Reshaping a nanobody against a HicB family antitoxin

The target is a type II toxin-antitoxin system HicB family antitoxin from Chloroflexota.

Target sequence: MELEDYLAVPYVLAFETVQLPDGRWVRRAEYPELPGCYADAESAVEALDRLEVEQVRYLQERLARGEPIPVPRPPLPGRALGAQRLAFARWLVKEGKLSEQLAES

Starting nanobody, numbered sequentially along the chain: EVQLVESGGGLVQPGGSLTLSCAASGSDFSDYMMAWYRQAPGKKRELVAGISSIGSTAYMDSVKGRFTISRDNAKNSVYLQMNSLRAEDTAVYYCAAVDYSDIDKYYWGQGTLVTVSS

Predicted complex (target, then binder):
Amino acid sequence: MELEDYLAVPYVLAFETVQLPDGRWVRRAEYPELPGCYADAESAVEALDRLEVEQVRYLQERLARGEPIPVPRPPLPGRALGAQRLAFARWLVKEGKLSEQLAES
Amino acid sequence: EVQLVESGGGLVQPGGSLTLSCAASGSDFSDYMMAWYRQAPGKKRELVAGISSIGSTAYMDSVKGRFTISRDNAKNSVYLQMNSLRAEDTAVYYCAAVDYSDIDKYYWGQGTLVTVSS
Repeated sequence: MELEDYLAVPYVLAFETVQLPDGRWVRRAEYPELPGCYADAESAVEALDRLEVEQVRYLQERLARGEPIPVPRPPLPGRALGAQRLAFARWLVKEGKLSEQLAES
Repeated sequence: EVQLVESGGGLVQPGGSLTLSCAASGSDFSDYMMAWYRQAPGKKRELVAGISSIGSTAYMDSVKGRFTISRDNAKNSVYLQMNSLRAEDTAVYYCAAVDYSDIDKYYWGQGTLVTVSS
């Protein structure tokens, strides 16, 4: 499988609110099925944008090393995964499960 | 458009389990984010659990670890497995569908009543 095949795998998206060692709170977007593949930002949408970039770096690095990459579901070429993930993040923000900015309740 | 029919509500004892089902018709199910909402008497309708078209999930804090949302796109169905039920889970449960292309547009089922009582 090539890089573009892995990018078509519908890895599930998860969000967390994480406190860094310096005490700052950040929004983490991650693919739990790709261990260590995450990105942090002050907003959920920015974290997702950064995660899209991190996913490419993560996959390229593992392909170059010949390391195994999980494929929990088959690739879906031509599926609008980016748009669907963004819609999910925005919906959770609208429903109050994610803040647009990192804030305590 | 999308029509949703819930089933599986009923009376259950505290600590018990119940599975809610929602069947969708009229459109390709894979284009929708699906959710369960609930409304208890005197309270606002609240999101209980959501699942994206590709399987990403989210839960309200009070149900994490007890409730599981799942979907079967081949059967156009979404499910809510409810375990360790409590009296505060008593509510009318609604299935909802949201097209990823328009997150302000909701399709709702009729609701199914869950009563948790001794």

All structures and effects on binding described here are a model's predictions, presumably reasonable but never measured.

The first step is A35V, in the binder's CDR1. Were the binder to take on this swap, the predicted result would be weaker binding. Valine rests against target W91 just as alanine does, but binder Y37 stops packing against target E95, and binder Y106 against target K94. The branched side chain probably needs more room than this spot offers and disturbs its neighbors. The starting sequence remains the working design.

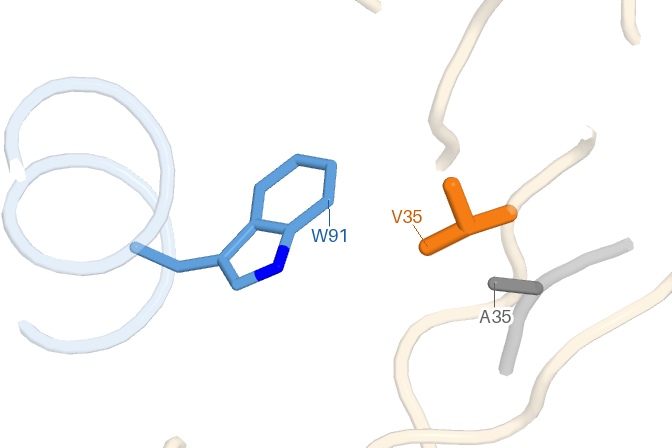
A35V beside target W91, with the old side chain in gray, the new one in orange and the target in blue. The close-ups each come from a single predicted structure, whose polar contacts are dashed; the description keeps to bonds found in a majority of the models.

The next step is I103D, in CDR3. Carrying it, the binder is expected to attach much less firmly. Isoleucine lies across target A87, R90 and W91, and its backbone hydrogen bonds to target K94. Aspartate trades all of this for a salt bridge with K94, and binder Y106 loses its own hold on that lysine. A charge pair seems a poor substitute for nonpolar cover on this helix, so I103 stays.

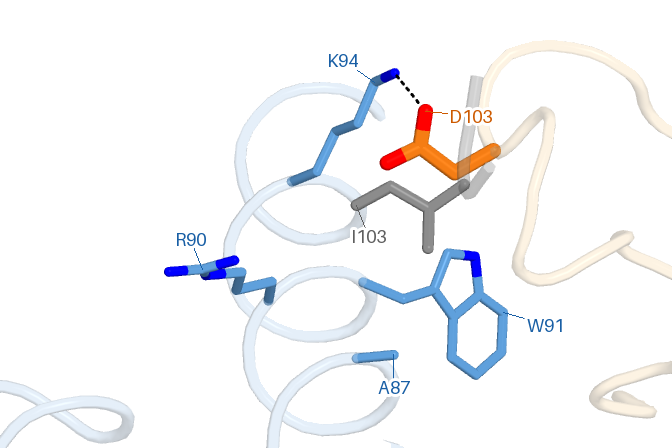
I103D with target A87, R90, W91 and K94.

In the presence of S52F, in CDR2, modelled binding appears diminished. Serine touches target F88, whereas phenylalanine also reaches Q84 and R85. Its neighbors pay for that reach: binder S53 loses a hydrogen bond to target Q84, binder I54 leaves target P10, and binder S56 leaves F88. The ring may be wedging the loop away from the surface, and the swap is dropped.

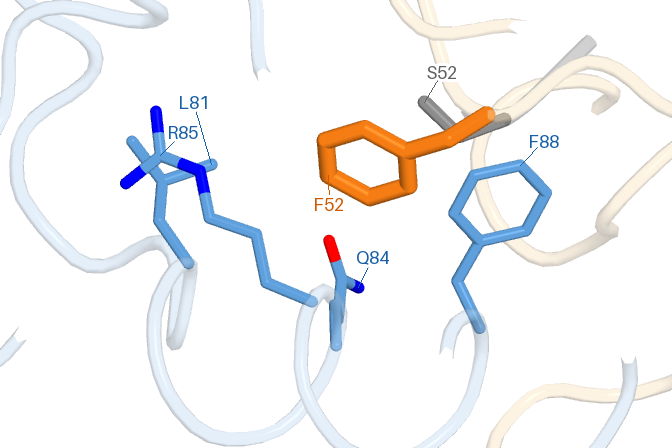
S52F with target L81, Q84, R85 and F88.

Adding I54Y in CDR2 and V98Y in CDR3 should, by prediction, make binding far weaker. Before the swaps, binder I54 sits against target P10 and L81, and binder V98 only grazes target W91. With both tyrosines, the binder cannot be placed reliably, so there are no new contacts to interpret. Crowding is plausible, but either swap could be responsible, and neither is kept.

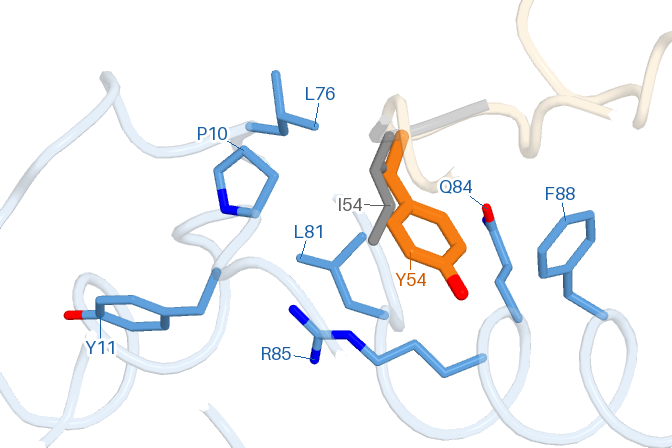
I54Y among target residues including P10, L81, R85 and F88.

The next step pairs S30W with M33I in CDR1, and its computed effect is favorable for binding. Binder S30 offers only a backbone hydrogen bond to target R79. Tryptophan spreads over target L76, R79 and Q84 and hydrogen bonds to Q84, while binder S53 gives up its bond to that residue. Binder D28 also gains a salt bridge with R79. At position 33, isoleucine keeps methionine's contacts with target F88 and W91 but lets go of A87. The broad new tryptophan surface is an attractive explanation, although this step cannot separate the swaps. Both enter the working design.

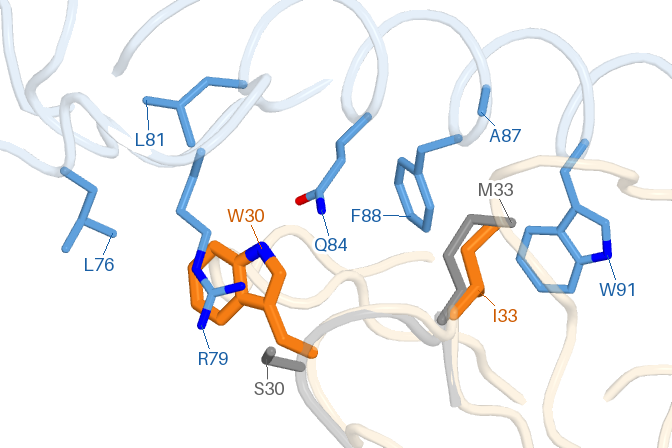
S30W and M33I with target residues including L76, R79, Q84, F88 and W91.

For W30D, the predicted verdict on binding is strongly unfavorable. Aspartate forms a salt bridge with target R79 and a backbone hydrogen bond to target Q84, but the packing against L76 and Q84 is gone. Binder S56 also loses its hold on target L13. Although the charge suits the nearby arginine, this patch apparently prefers a large ring that can cover it. W30 stays.

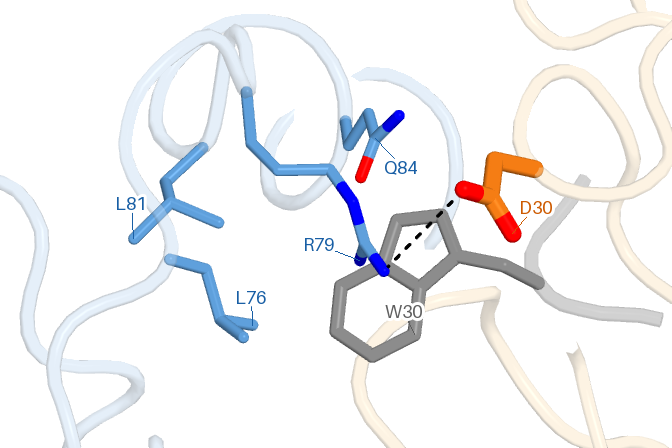
W30D with target L76, R79, L81 and Q84.

Were the binder to take on W30D together with S53E in CDR2, the expected result would be a large loss of binding. Binder S53 hardly reaches target Q84, whereas E53 forms a salt bridge with target R79, as binder D31 now does too. Yet D30 touches only R79, binder I54 leaves target L81, and binder S56 stops packing against target L13. More acid around the arginine does not seem to replace the lost packing, and the pair is discarded.

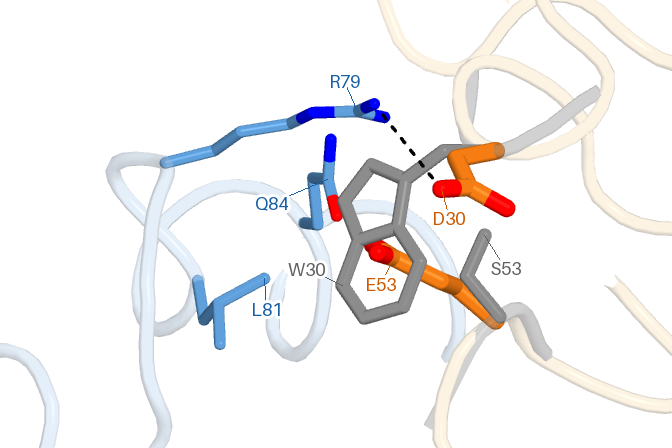
W30D and S53E with target R79, L81 and Q84, the earlier binder laid onto the new pose.

Carrying D28L in CDR1 and V98W in CDR3, the binder is predicted to attach less firmly. Leucine forfeits the salt bridge with target R79 and finds no lasting partner. Tryptophan extends valine's contact with target W91 to A87 and K94, but binder A35, A58 and I103 part from target W91, L92 and R90, respectively. The lost charge, the added bulk or both may be responsible. The working design is unchanged.

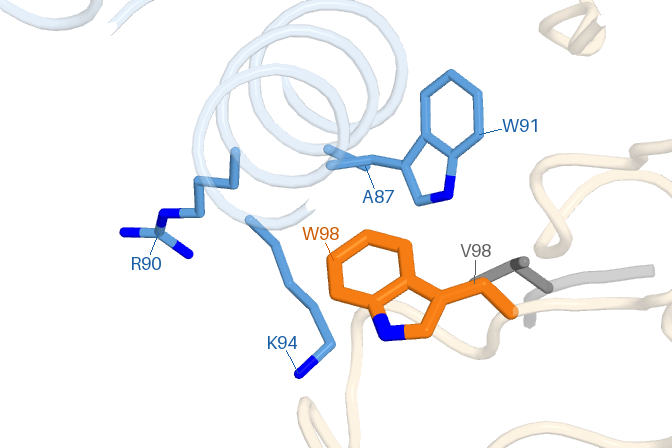
V98W with target A87, R90, W91 and K94.

In the presence of Y59L, in CDR2, computed binding appears essentially unaffected. Tyrosine and leucine each only brush target K97, so this position probably lies too near the rim for the exchange to matter. The working design keeps Y59.

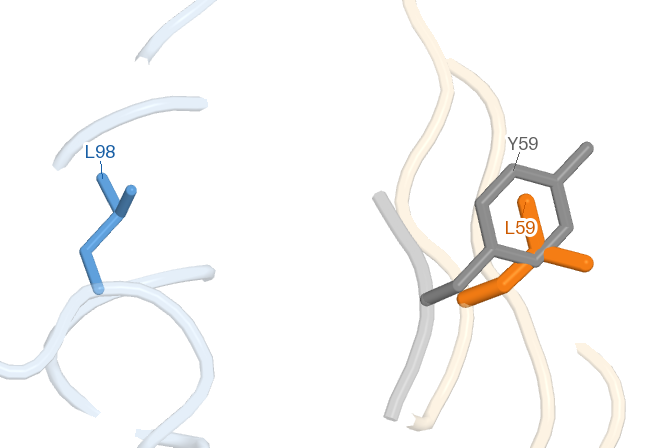
Y59L with target L98.

Adding S53D and I54V, both in CDR2, is expected to make binding much weaker. Aspartate, like serine, scarcely meets target Q84. Isoleucine spans target P10, L81 and R85, whereas the shorter valine reaches only P10, and binder W30 stops packing against Q84. The shrunken contact may explain the loss, though the new charge could also contribute. Neither swap is kept.

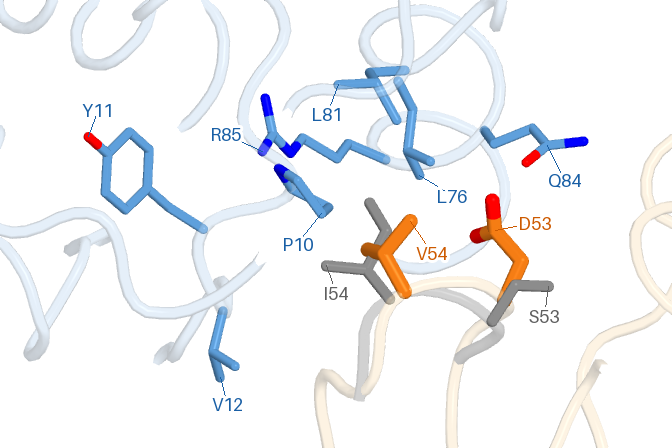
S53D and I54V with target residues including P10, L81, Q84 and R85.

The next step returns to I103D, now in the design containing W30 and I33, and its predicted effect is unfavorable for binding. Aspartate retains the backbone hydrogen bond to target K94 but loses isoleucine's packing against target R90 and W91. Binder S53 regains its bond to target Q84, evidently without making up the difference. Both backgrounds thus suggest a need for nonpolar surface at position 103, and isoleucine stays.

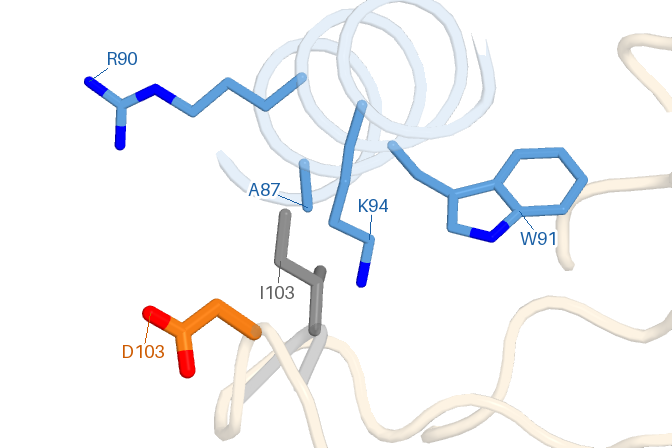
I103D beside target A87, R90, W91 and K94.

For A35Y, in CDR1, the computed verdict on binding is strongly unfavorable. Alanine fits against target W91, but with tyrosine no dependable arrangement of the complex emerges. Taken with the milder loss from valine, this suggests a tight space in which more bulk costs more. A35 stays.

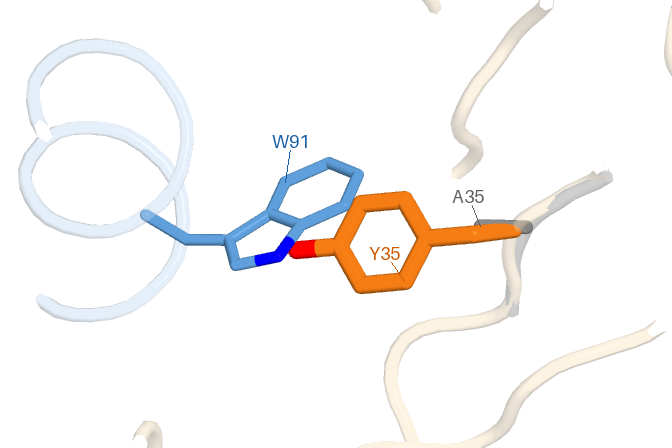
A35Y beside target W91, the variant laid onto the earlier design's pose.

Were the binder to take on S56L, in CDR2, the modelled result would be a loss of binding. Both side chains touch target L13 and F88, but only serine has a hydroxyl to bond with the backbone of L13. Binder I54 also leaves target L81, while binder W30 gains a backbone hydrogen bond to target Q84. The small polar anchor seems worth more than extra nonpolar surface, and S56 is retained.

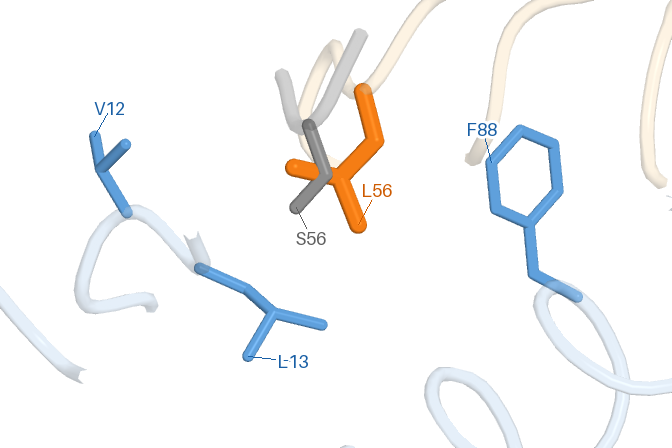
S56L with target V12, L13 and F88.

Carrying I54K, the binder is predicted to attach far less firmly. Isoleucine nestles among target P10, L81 and R85, while the lysine variant yields no trustworthy placement from which to read contacts. A long, positively charged side chain is probably ill suited to a largely nonpolar site bordered by an arginine. The swap is dropped.

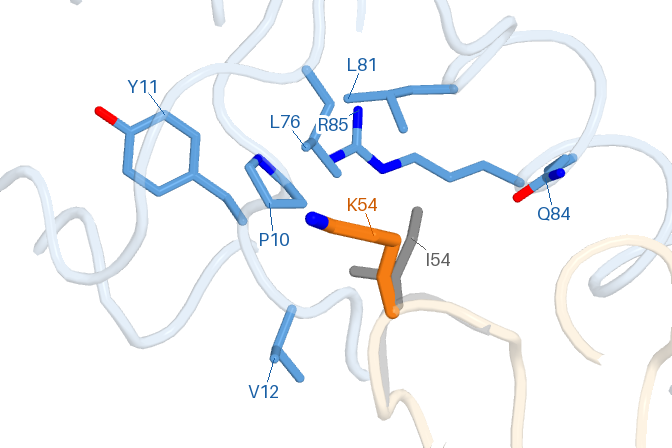
I54K near target P10, L81 and R85, the variant laid onto the earlier design's pose.

In the presence of G50I, in CDR2, predicted binding appears diminished. Glycine only skims target F88 and W91, and isoleucine presses against both. Binder W30 and I33 pick up contacts, but I33 leaves F88, and the binder's framework residues Y37 and L47 stop packing against target E95 and W91, respectively. Filling the apparent gap seems to displace residues that already fit, so G50 stays.

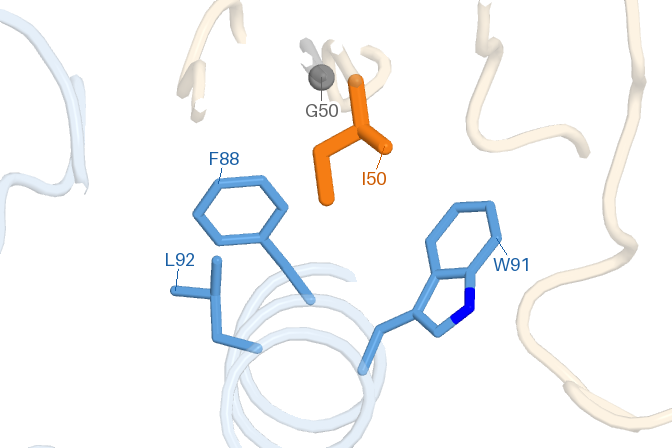
G50I with target F88, W91 and L92.

Adding I54P to the binder is expected to make binding tighter. Proline keeps the contact with target P10 and exchanges L81 and R85 for V12. Binder I103 regains target A87, although binder S56 and A58 stop packing against target L13 and L92, respectively. These trades alone do not clearly explain the gain. The compact, rigid ring may hold CDR2 in a shape that suits the target's loop. P54 enters the working design.

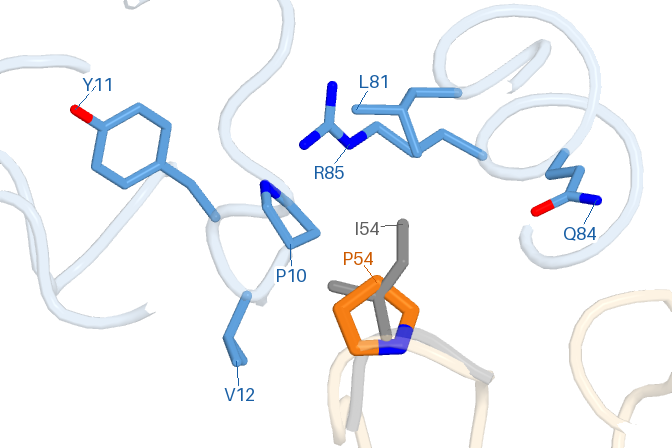
I54P with target residues including P10, V12, L81 and R85.

The next step combines I33F in CDR1 with P54N in CDR2, and its computed effect is highly unfavorable for binding. Phenylalanine adds target A87 to isoleucine's contacts with F88 and W91, while binder I103 loses A87. Asparagine keeps target P10 and hydrogen bonds to the backbone of target Y11, but gives up V12. Crowding at position 33 or a looser loop at position 54 could be the cause, and both swaps are discarded.

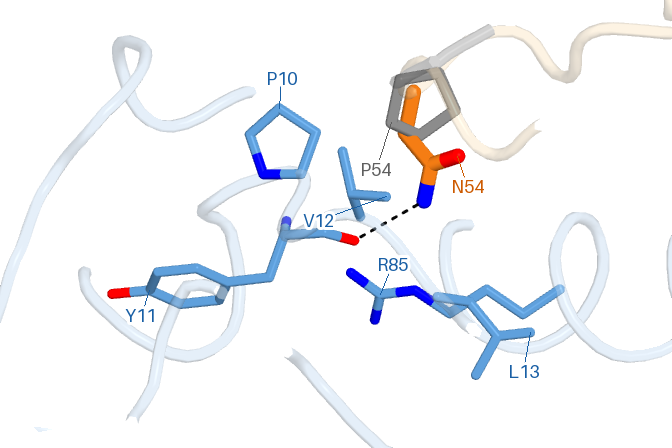
P54N with target P10, Y11, V12, L13 and R85.

For S52M with S56I, both in CDR2, the predicted verdict on binding is strongly unfavorable. Methionine extends serine's contact with target F88 to Q84 and R85. Isoleucine keeps F88 but cannot make the hydrogen bond to the backbone of target L13, and binder P54 parts from target V12. Enlarging either serine alone also lowers predicted binding, so both swaps may contribute. Neither is kept.

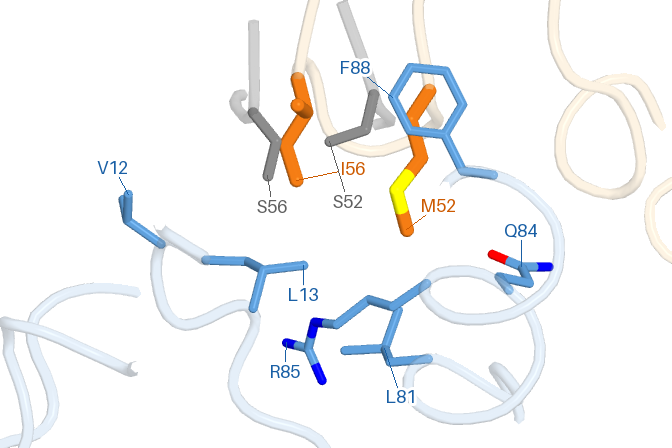
S52M and S56I with target residues including V12, L13, Q84, R85 and F88.

The best design overall carries S30W, M33I and I54P. It is predicted to bind far better than the starting nanobody, and its interface is modelled with confidence.

Final sequence: EVQLVESGGGLVQPGGSLTLSCAASGSDFWDYIMAWYRQAPGKKRELVAGISSPGSTAYMDSVKGRFTISRDNAKNSVYLQMNSLRAEDTAVYYCAAVDYSDIDKYYWGQGTLVTVSS

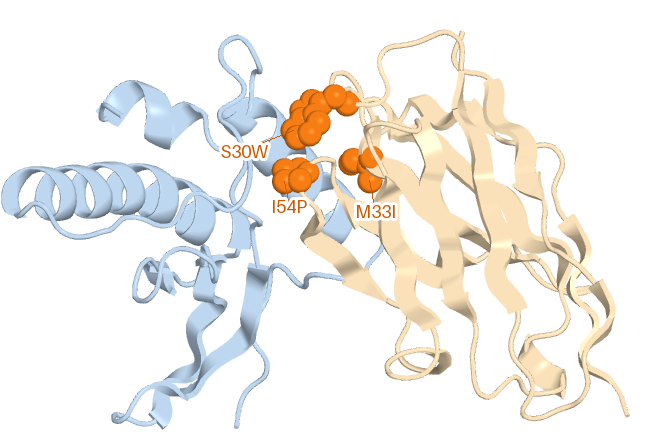
The final complex, with the target in pale blue, the binder in pale orange and the side chains changed by S30W, M33I and I54P as orange spheres.

The predictions favor a binder that covers the target helix around F88 and W91 with closely fitted nonpolar side chains, here I33, A35, L47, V98 and I103. Polar contacts border this patch: binder Y37 and Y106 hydrogen bond to target E95, and binder D104 pairs with target K94, although no step tests these positions. Around target L76, R79 and Q84, the favored arrangement is a large aromatic residue at binder position 30, with binder D28 supplying the salt bridge. Against the target loop from P10 to L13, it is proline at binder position 54 and a small hydrogen-bonding side chain at 56.

The predictions disfavor added bulk at binder positions 35, 50, 52 and 56, aspartate in place of the packing residues at 30 and 103, and lysine at 54. On this target, a new contact or salt bridge seldom appears to help when it comes at the cost of the packing around it.